# Redesigning a nanobody against a Prevotellaceae cAMP-binding domain

The target is a Prevotellaceae cAMP-binding domain, of the kind found in CRP or in regulatory subunits of cAMP-dependent protein kinases.

Target sequence: MEQKFGKNSIDIEALREFCEREGKEVTYRKGDQLEREGDQLEREGDPARWFGFVTEGCFKYVTYGISDDREHITWFSFEGEFAGDYPNCLDGRPSQTTIKAMMPSRMLRVSGEQLMDFFRQDAEKMELRSVIAEHLLCQARACYLDLHRATARERYELLLQRCPGIVEFLDLQDIASFLNVHPNTVSKIRRDITFGGK

Starting nanobody, numbered sequentially along the chain: QVQLAESGGGLVQPGGSLRLSCSASGGDFDYFSMGWYRQAPGKQRELVASISSYRRGRTNYADSVKGRFTISRDNVEKRVYLEMNNLKPEDTAVYYCNALNAFSLYWGQGTQVTVSS

Predicted complex (target, then binder):
Amino acid sequence: MEQKFGKNSIDIEALREFCEREGKEVTYRKGDQLEREGDQLEREGDPARWFGFVTEGCFKYVTYGISDDREHITWFSFEGEFAGDYPNCLDGRPSQTTIKAMMPSRMLRVSGEQLMDFFRQDAEKMELRSVIAEHLLCQARACYLDLHRATARERYELLLQRCPGIVEFLDLQDIASFLNVHPNTVSKIRRDITFGGK
Amino acid sequence: QVQLAESGGGLVQPGGSLRLSCSASGGDFDYFSMGWYRQAPGKQRELVASISSYRRGRTNYADSVKGRFTISRDNVEKRVYLEMNNLKPEDTAVYYCNALNAFSLYWGQGTQVTVSS
Repeated sequence: MEQKFGKNSIDIEALREFCEREGKEVTYRKGDQLEREGDQLEREGDPARWFGFVTEGCFKYVTYGISDDREHITWFSFEGEFAGDYPNCLDGRPSQTTIKAMMPSRMLRVSGEQLMDFFRQDAEKMELRSVIAEHLLCQARACYLDLHRATARERYELLLQRCPGIVEFLDLQDIASFLNVHPNTVSKIRRDITFGGK
Repeated sequence: QVQLAESGGGLVQPGGSLRLSCSASGGDFDYFSMGWYRQAPGKQRELVASISSYRRGRTNYADSVKGRFTISRDNVEKRVYLEMNNLKPEDTAVYYCNALNAFSLYWGQGTQVTVSS
């Protein structure tokens, strides 16, 4: 499945090929937590920070309400996309997001140290690091702007375009959290799209 | 800002040894991956060795220096070292220290290493 985001960048192909060459396949069950907001590597034996290419399934990015500690979904990584707490995974800075598997999932996973070594190989690889950072910035900015200028239906349709084979199987509550609407609104949007917009 | 200063370069005979040192000031040294690069006249700058910011410090070496060069770091004194043994004429170059984290890349000014009889 070709990734719809980043499809105009040849350098994304190099990163995917790196993960395919150097990564280890890891499988996850629904609900497995891959990263916890605030975690640091404090001791020998702590899990290495990670980055990966998703080959199956979907992961959600979660933060918690300041006052009520409720989960809020900020992003997804679908199959054909990358996952991780980038760029914090590169140098071991505290995690800024929780990452959980939304369904049975698989990824080709590398360590942050391996990824840093990859960027150090030559000037093109070092420039790729900057290109990735700018791409992620543009994605985050577009997402932020769309919260202010796009309807929930329009944002749902954008999500469908990213991965139409998976989005319809996601839990209604998670979609509603991502769209920042009530689950009943998501149900209405799905029905309207299926039956022609009543 | 991070400032890097290299020292320890010089002239040495083939088969000799040198120890390069790089001091860092400013910034969060513990979060920087540290590296040594070199550039010979008319050639592109190339990675010689690097050491991770992680506590266990994964190291990486160019094939041409494996077994002869050793990188290490001292997080208390904020220094990185390159022990160079069994030096060869082809190791002649300006050696640069660098510091890299998720956001920033800093270079030192370089120190000349010359291996000749």

All structures and outcomes here are computational predictions, not measurements.

## 1. S to E at position 104 and L to N at position 105

This variant is built from the starting nanobody and is predicted to be the stronger binder. Both positions lie in CDR3, at the edge of the interface. E104 grazes the target's R129 as the serine does, while N105 keeps the leucine's light contact with target M126 and also brushes R129. The binder's F103 loses its packing on target R93.

An acidic or polar side chain may suit the neighborhood of an arginine, but such faint contacts explain little. Both replacements carry forward in the running best.

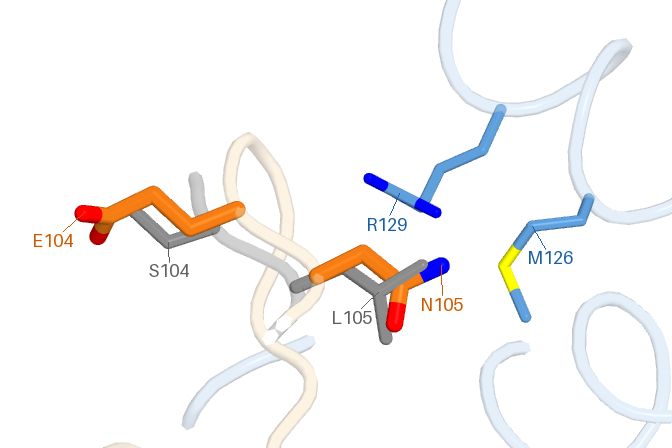
Binder positions 104 (S to E) and 105 (L to N) near target M126 and R129, with old side chains gray, new ones orange and target residues blue. Each close-up shows one of several predicted models, with close polar atoms joined by dashes; some don't hold up in repeat predictions, and the text doesn't count them.

## 2. R to H at position 58

For this variant, binding probably improves. In CDR2, R58 packs on the target's E113, hydrogen-bonds to it through the backbone and forms a salt bridge with target D117. H58 keeps the packing and makes a hydrogen bond to D117. Elsewhere, binder F103 gains contact with target A133, and binder Y54 comes off target D91.

A compact ring may fit this acidic helix well enough to outweigh the lost salt bridge. H58 joins the running best.

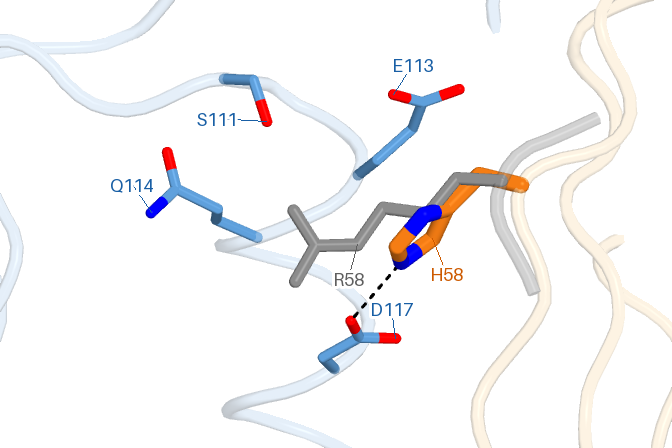
R to H at binder position 58, beside target E113 and D117.

## 3. S to R at position 52 and N to D at position 101

Together, these replacements greatly weaken predicted binding, and no reliable complex emerges. In the running best, S52 in CDR2 rests against target E113. N101 in CDR3 packs on target D91 and hydrogen-bonds to target R129 through its backbone. An aspartate there might repel D91, though the bulky arginine at 52 could also be responsible. Neither is kept.

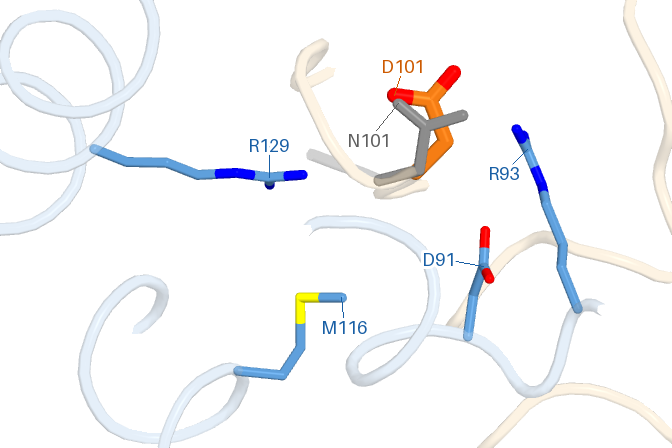
N to D at binder position 101, with target D91 and R129.

## 4. H to Q at position 58

If we introduce glutamine here, the model shows much looser binding, with no dependable placement on the target. Glutamine can donate hydrogen bonds, so polarity alone seems insufficient. Histidine and arginine both offer a flat group that can carry positive charge, which may matter beside the target's E113 and D117. H58 stays.

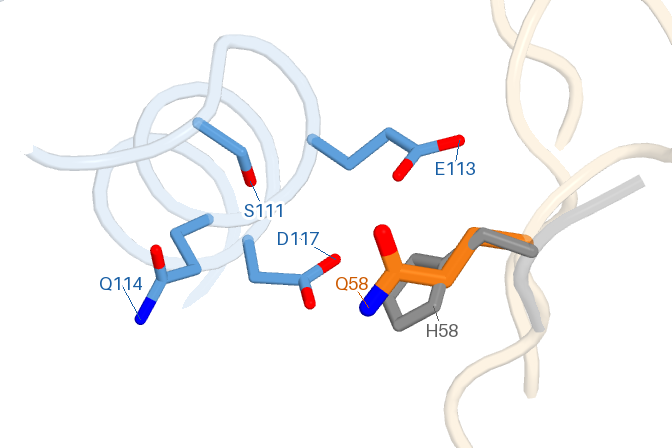
H to Q at binder position 58, laid onto the earlier design's pose near target E113 and D117.

## 5. N to V at position 101 and N to D at position 105

Built from the running best, this variant is expected to be a far weaker binder, and its position on the target is uncertain. Valine puts a branched, nonpolar group where N101 meets the target's D91, and it could distort the backbone that bonds to target R129. N105 only skims target M126 and R129. That makes position 101 the likelier cause, although neither replacement is tested alone. Both are dropped.

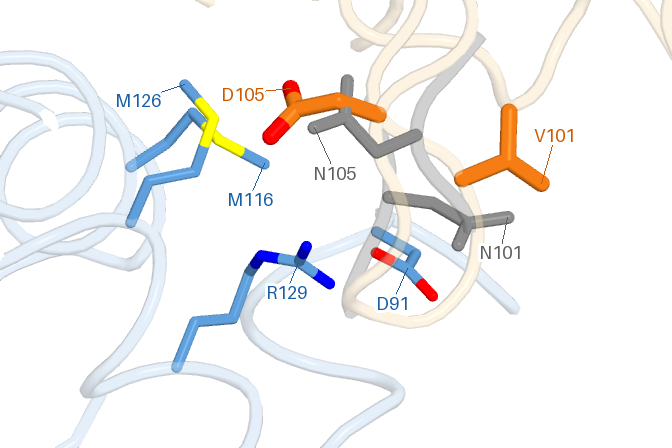
N to V at binder position 101 and N to D at position 105, laid onto the earlier design's pose with target D91, M126 and R129.

## 6. Y to R at position 54 and F to I at position 103

With this pair, binding probably improves. In CDR2, Y54 lies against the target's R49, G92 and E113 and hydrogen-bonds to the backbone of C89. R54 instead packs on E42 and G92, forming a salt bridge with E42 and a hydrogen bond to the G92 backbone. The binder's R55 also engages E42, through a salt bridge and a backbone-to-backbone hydrogen bond, despite coming close to the target's positive R43.

In CDR3, I103 gives up the phenylalanine's packing on target P87 and A133 and merely grazes R129. The gain plausibly comes from a more basic CDR2 meeting an acidic loop, but the effects cannot be separated. Both replacements enter the running best.

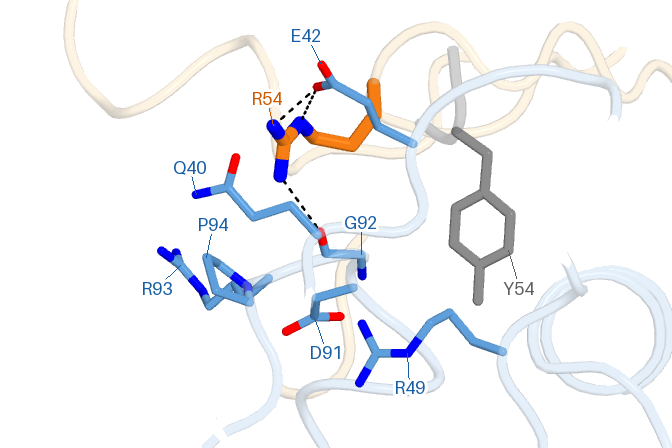
Y to R at binder position 54, among target E42, R49 and G92.

## 7. L to F at position 100

This replacement sharply weakens predicted binding, leaving no trustworthy pose. L100 in CDR3 nestles among the target's M116, R120, M126 and R129. Methionines and the long stems of arginines make good nonpolar company for leucine, and a larger, rigid ring probably does not fit between them. Leucine stays.

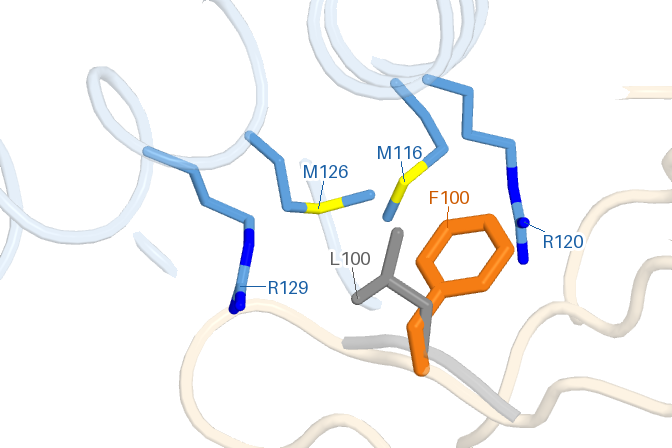
L to F at binder position 100, laid onto the earlier design's pose among target M116, R120, M126 and R129.

## 8. S to T at position 33

If we introduce threonine, we can expect much looser binding, and the model cannot settle on a complex. S33 in CDR1 sits against target M116 and hydrogen-bonds to target R120 through both backbone and side chain. Threonine keeps the hydroxyl and adds only a methyl group, which suggests there is very little spare room. S33 is retained.

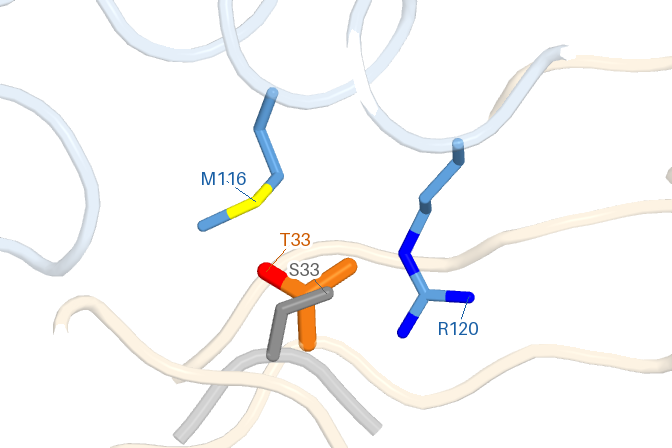
S to T at binder position 33, next to target M116 and R120.

## 9. G to Y at position 35 and R to N at position 56

Compared with the running best, this variant is predicted to be far weaker, and it has no convincing docked position. R56 in CDR2 packs on target E42, hydrogen-bonds to the backbones of target E42, R43 and D46, and forms a salt bridge with target E113. A short, neutral asparagine is unlikely to reproduce that network. Tyrosine also adds bulk in CDR1, where G35 just reaches target R120. Either could be responsible, and neither is kept.

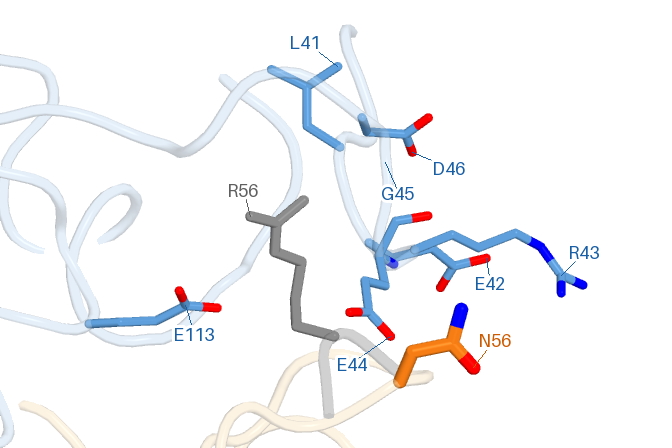
R to N at binder position 56, laid onto the earlier design's pose with target E42, R43, D46 and E113.

## 10. R to Y at position 55

For this variant, binding probably deteriorates a great deal. Y55 packs on the target's L41 but loses the arginine's salt bridge and backbone bond to E42. Its neighbors change too: binder R54 loses its bond to target G92, and binder R56 lets go of E42 while gaining contact with target A48.

Removing the like-charge encounter with target R43 does not compensate. R55 appears to help hold this stretch of CDR2 on the acidic loop, and it stays.

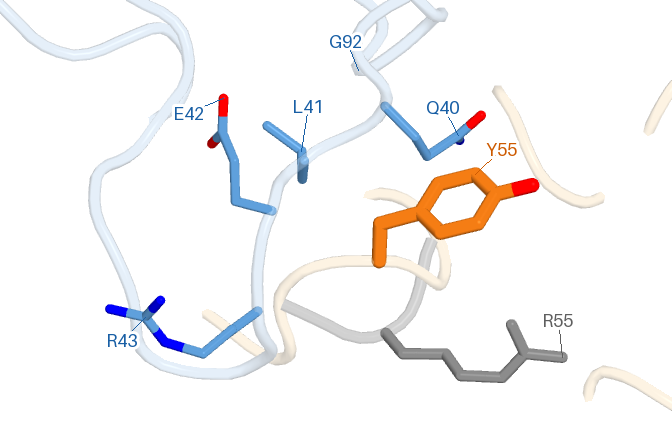
R to Y at binder position 55, near target L41, E42 and R43.

## 11. S to W at position 52 and R to K at position 55

These replacements weaken predicted binding. S52 has only slight contact with target E113, whereas W52 packs against the target's R49, L90, G92, G112, E113 and M116 and hydrogen-bonds to the L90 backbone. K55, however, only brushes target E42, without the arginine's salt bridge or backbone bond. Binder R54 and R56 lose their bonds to the backbones of target G92 and R43, respectively.

The added packing apparently fails to repay the lost polar contacts, whichever replacement disrupts them. The running best is unchanged.

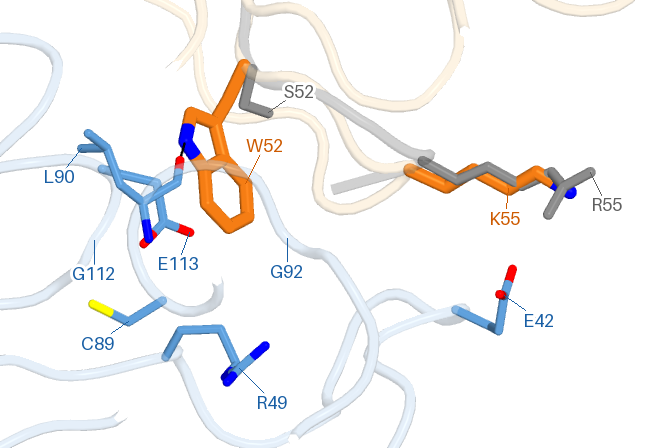
S to W at binder position 52 and R to K at position 55, with target E42, L90, G92 and E113.

## 12. N to D at position 98

If we introduce aspartate, the prediction is looser binding. At the base of CDR3, N98 hydrogen-bonds to target R120, and D98 turns this into a salt bridge. Meanwhile, binder R55 loses its salt bridge with target E42 and moves away from R43, and binder R56 gains contacts with target L41 and A48.

Burying a charge may cost more than the new pairing returns, or the shift in CDR2 may be what matters. N98 stays.

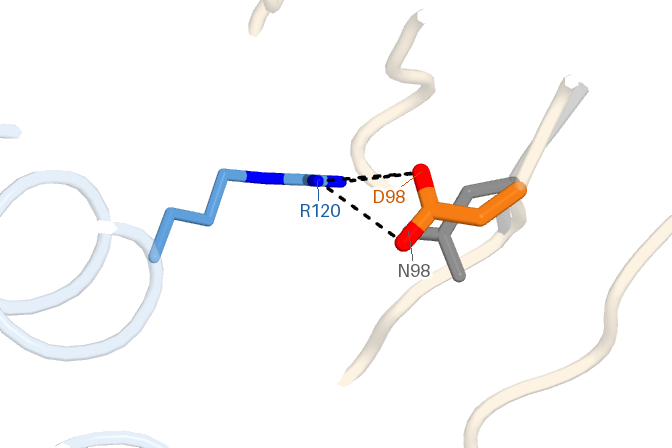
N to D at binder position 98, beside target R120.

## 13. Y to L at position 31 and R to M at position 55

This variant, made from the running best, is modelled as a much weaker binder with no reliable pose. Y31 in CDR1 lies across the target's G92, R93 and P94, a surface that leucine may cover less well than a flat ring. Methionine is long like arginine but cannot form a salt bridge with target E42. Both changes could contribute, and both are discarded.

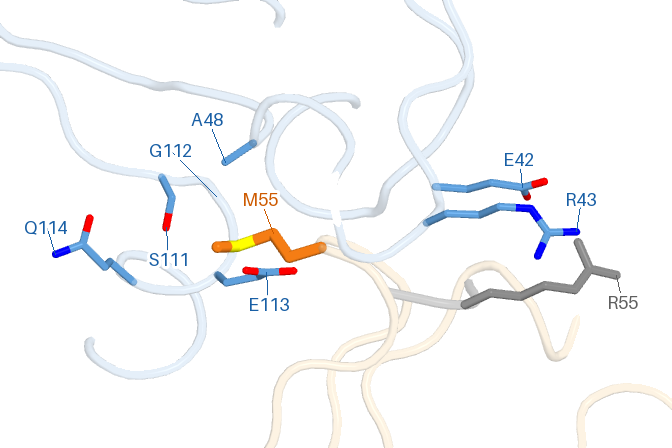
R to M at binder position 55, laid onto the earlier design's pose near target E42 and R43.

## 14. G to R at position 35 and S to N at position 53

For this pair, binding probably deteriorates severely, and the nanobody cannot be placed with confidence. Arginine at 35 adds bulk and positive charge near the target's R120. Both large residues tried here accompany steep losses, consistent with crowding, though neither is tested alone. In CDR2, asparagine may also disturb the hydrogen bond from S53 to the backbone of target D91. G35 and S53 remain.

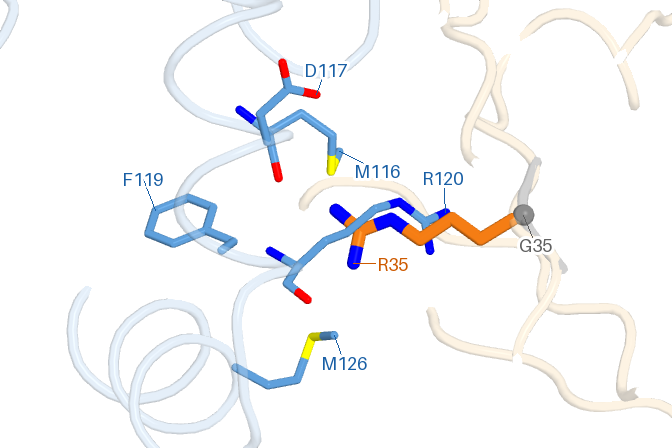
G to R at binder position 35, laid onto the earlier design's pose near target M116, D117 and R120.

## 15. Y to R at position 31 and R to K at position 55

The combination greatly weakens predicted binding. R31 hydrogen-bonds to the backbone of target G92 but gives up the tyrosine's packing across G92, R93 and P94. K55 rests on target E44 instead of bonding to E42.

Binder S52 and R54 gain hydrogen bonds to target E113 and the D46 backbone, respectively. However, binder S33 comes off target M116, S53 loses its bond to target D91, and R54 no longer packs on target E42. Lysine again fails to reproduce the arginine's contacts, suggesting that charge alone is not enough at 55. Neither replacement is kept.

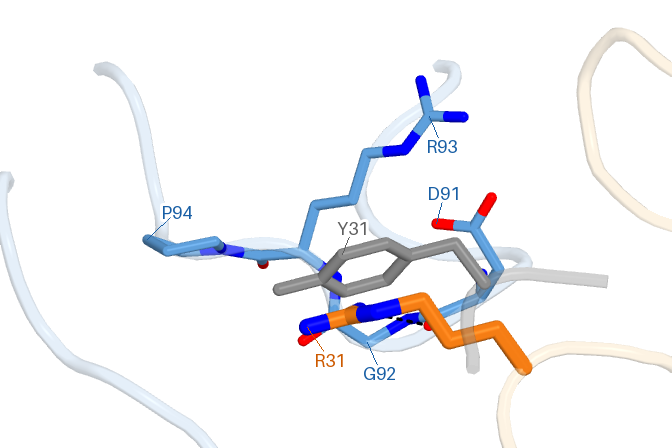
Y to R at binder position 31, against target G92, R93 and P94.

## 16. S to Y at position 33 and A to S at position 102

If we introduce these replacements, we can expect far looser binding, with no credible complex. Tyrosine is much larger than threonine, which already seems too big at 33. In CDR3, A102 tucks against the target's Y86 and P87 while its backbone bonds to target D91 and R129. A hydroxyl may suit that spot poorly, but position 33 could explain the whole loss. Both are dropped.

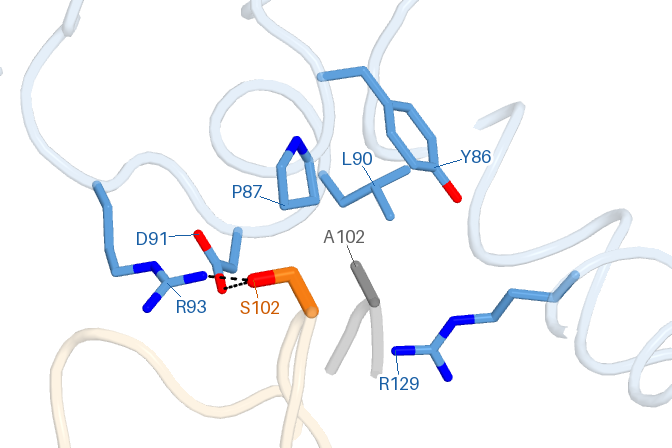
A to S at binder position 102, among target Y86, P87, D91 and R129.

## What the predictions favor

The best design overall is variant 6, predicted to bind far better than the start, with a confidently modelled interface. It carries Y to R at position 54, R to H at 58, F to I at 103, S to E at 104 and L to N at 105.

Final sequence: QVQLAESGGGLVQPGGSLRLSCSASGGDFDYFSMGWYRQAPGKQRELVASISSRRRGHTNYADSVKGRFTISRDNVEKRVYLEMNNLKPEDTAVYYCNALNAIENYWGQGTQVTVSS

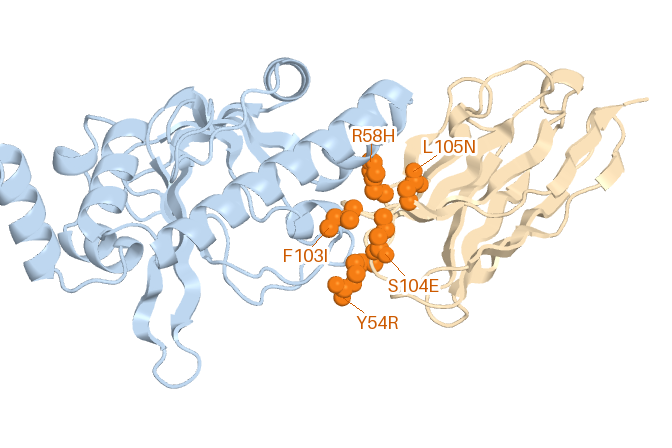
The final complex, with the target pale blue, the binder pale orange and side chains that differ from the start as orange spheres.

The predictions favor arginines at binder positions 54, 55 and 56, facing the target's acidic loop around E42, and histidine at 58 against target E113 and D117. Around target R120, they favor a small serine at 33 and a neutral asparagine at 98, with the framework's Y37 adding a hydrogen bond. Leucine suits position 100, between target M116 and M126.

The binder's Y31 covers the target's G92 to P94, while S53, N101 and A102 supply hydrogen bonds around target D91 and R129. These residues look worth keeping, although they are only ever replaced as part of a pair. Binder positions 103 to 105 are peripheral and appear more tolerant.

The main things to avoid are extra bulk at binder positions 33 and 100, and probably 35, along with glutamine at 58, aspartate at 98 and replacements that loosen the hold of R55 on target E42. In these models, a new salt bridge or broader packing does not pay off when the existing CDR2 contacts slip.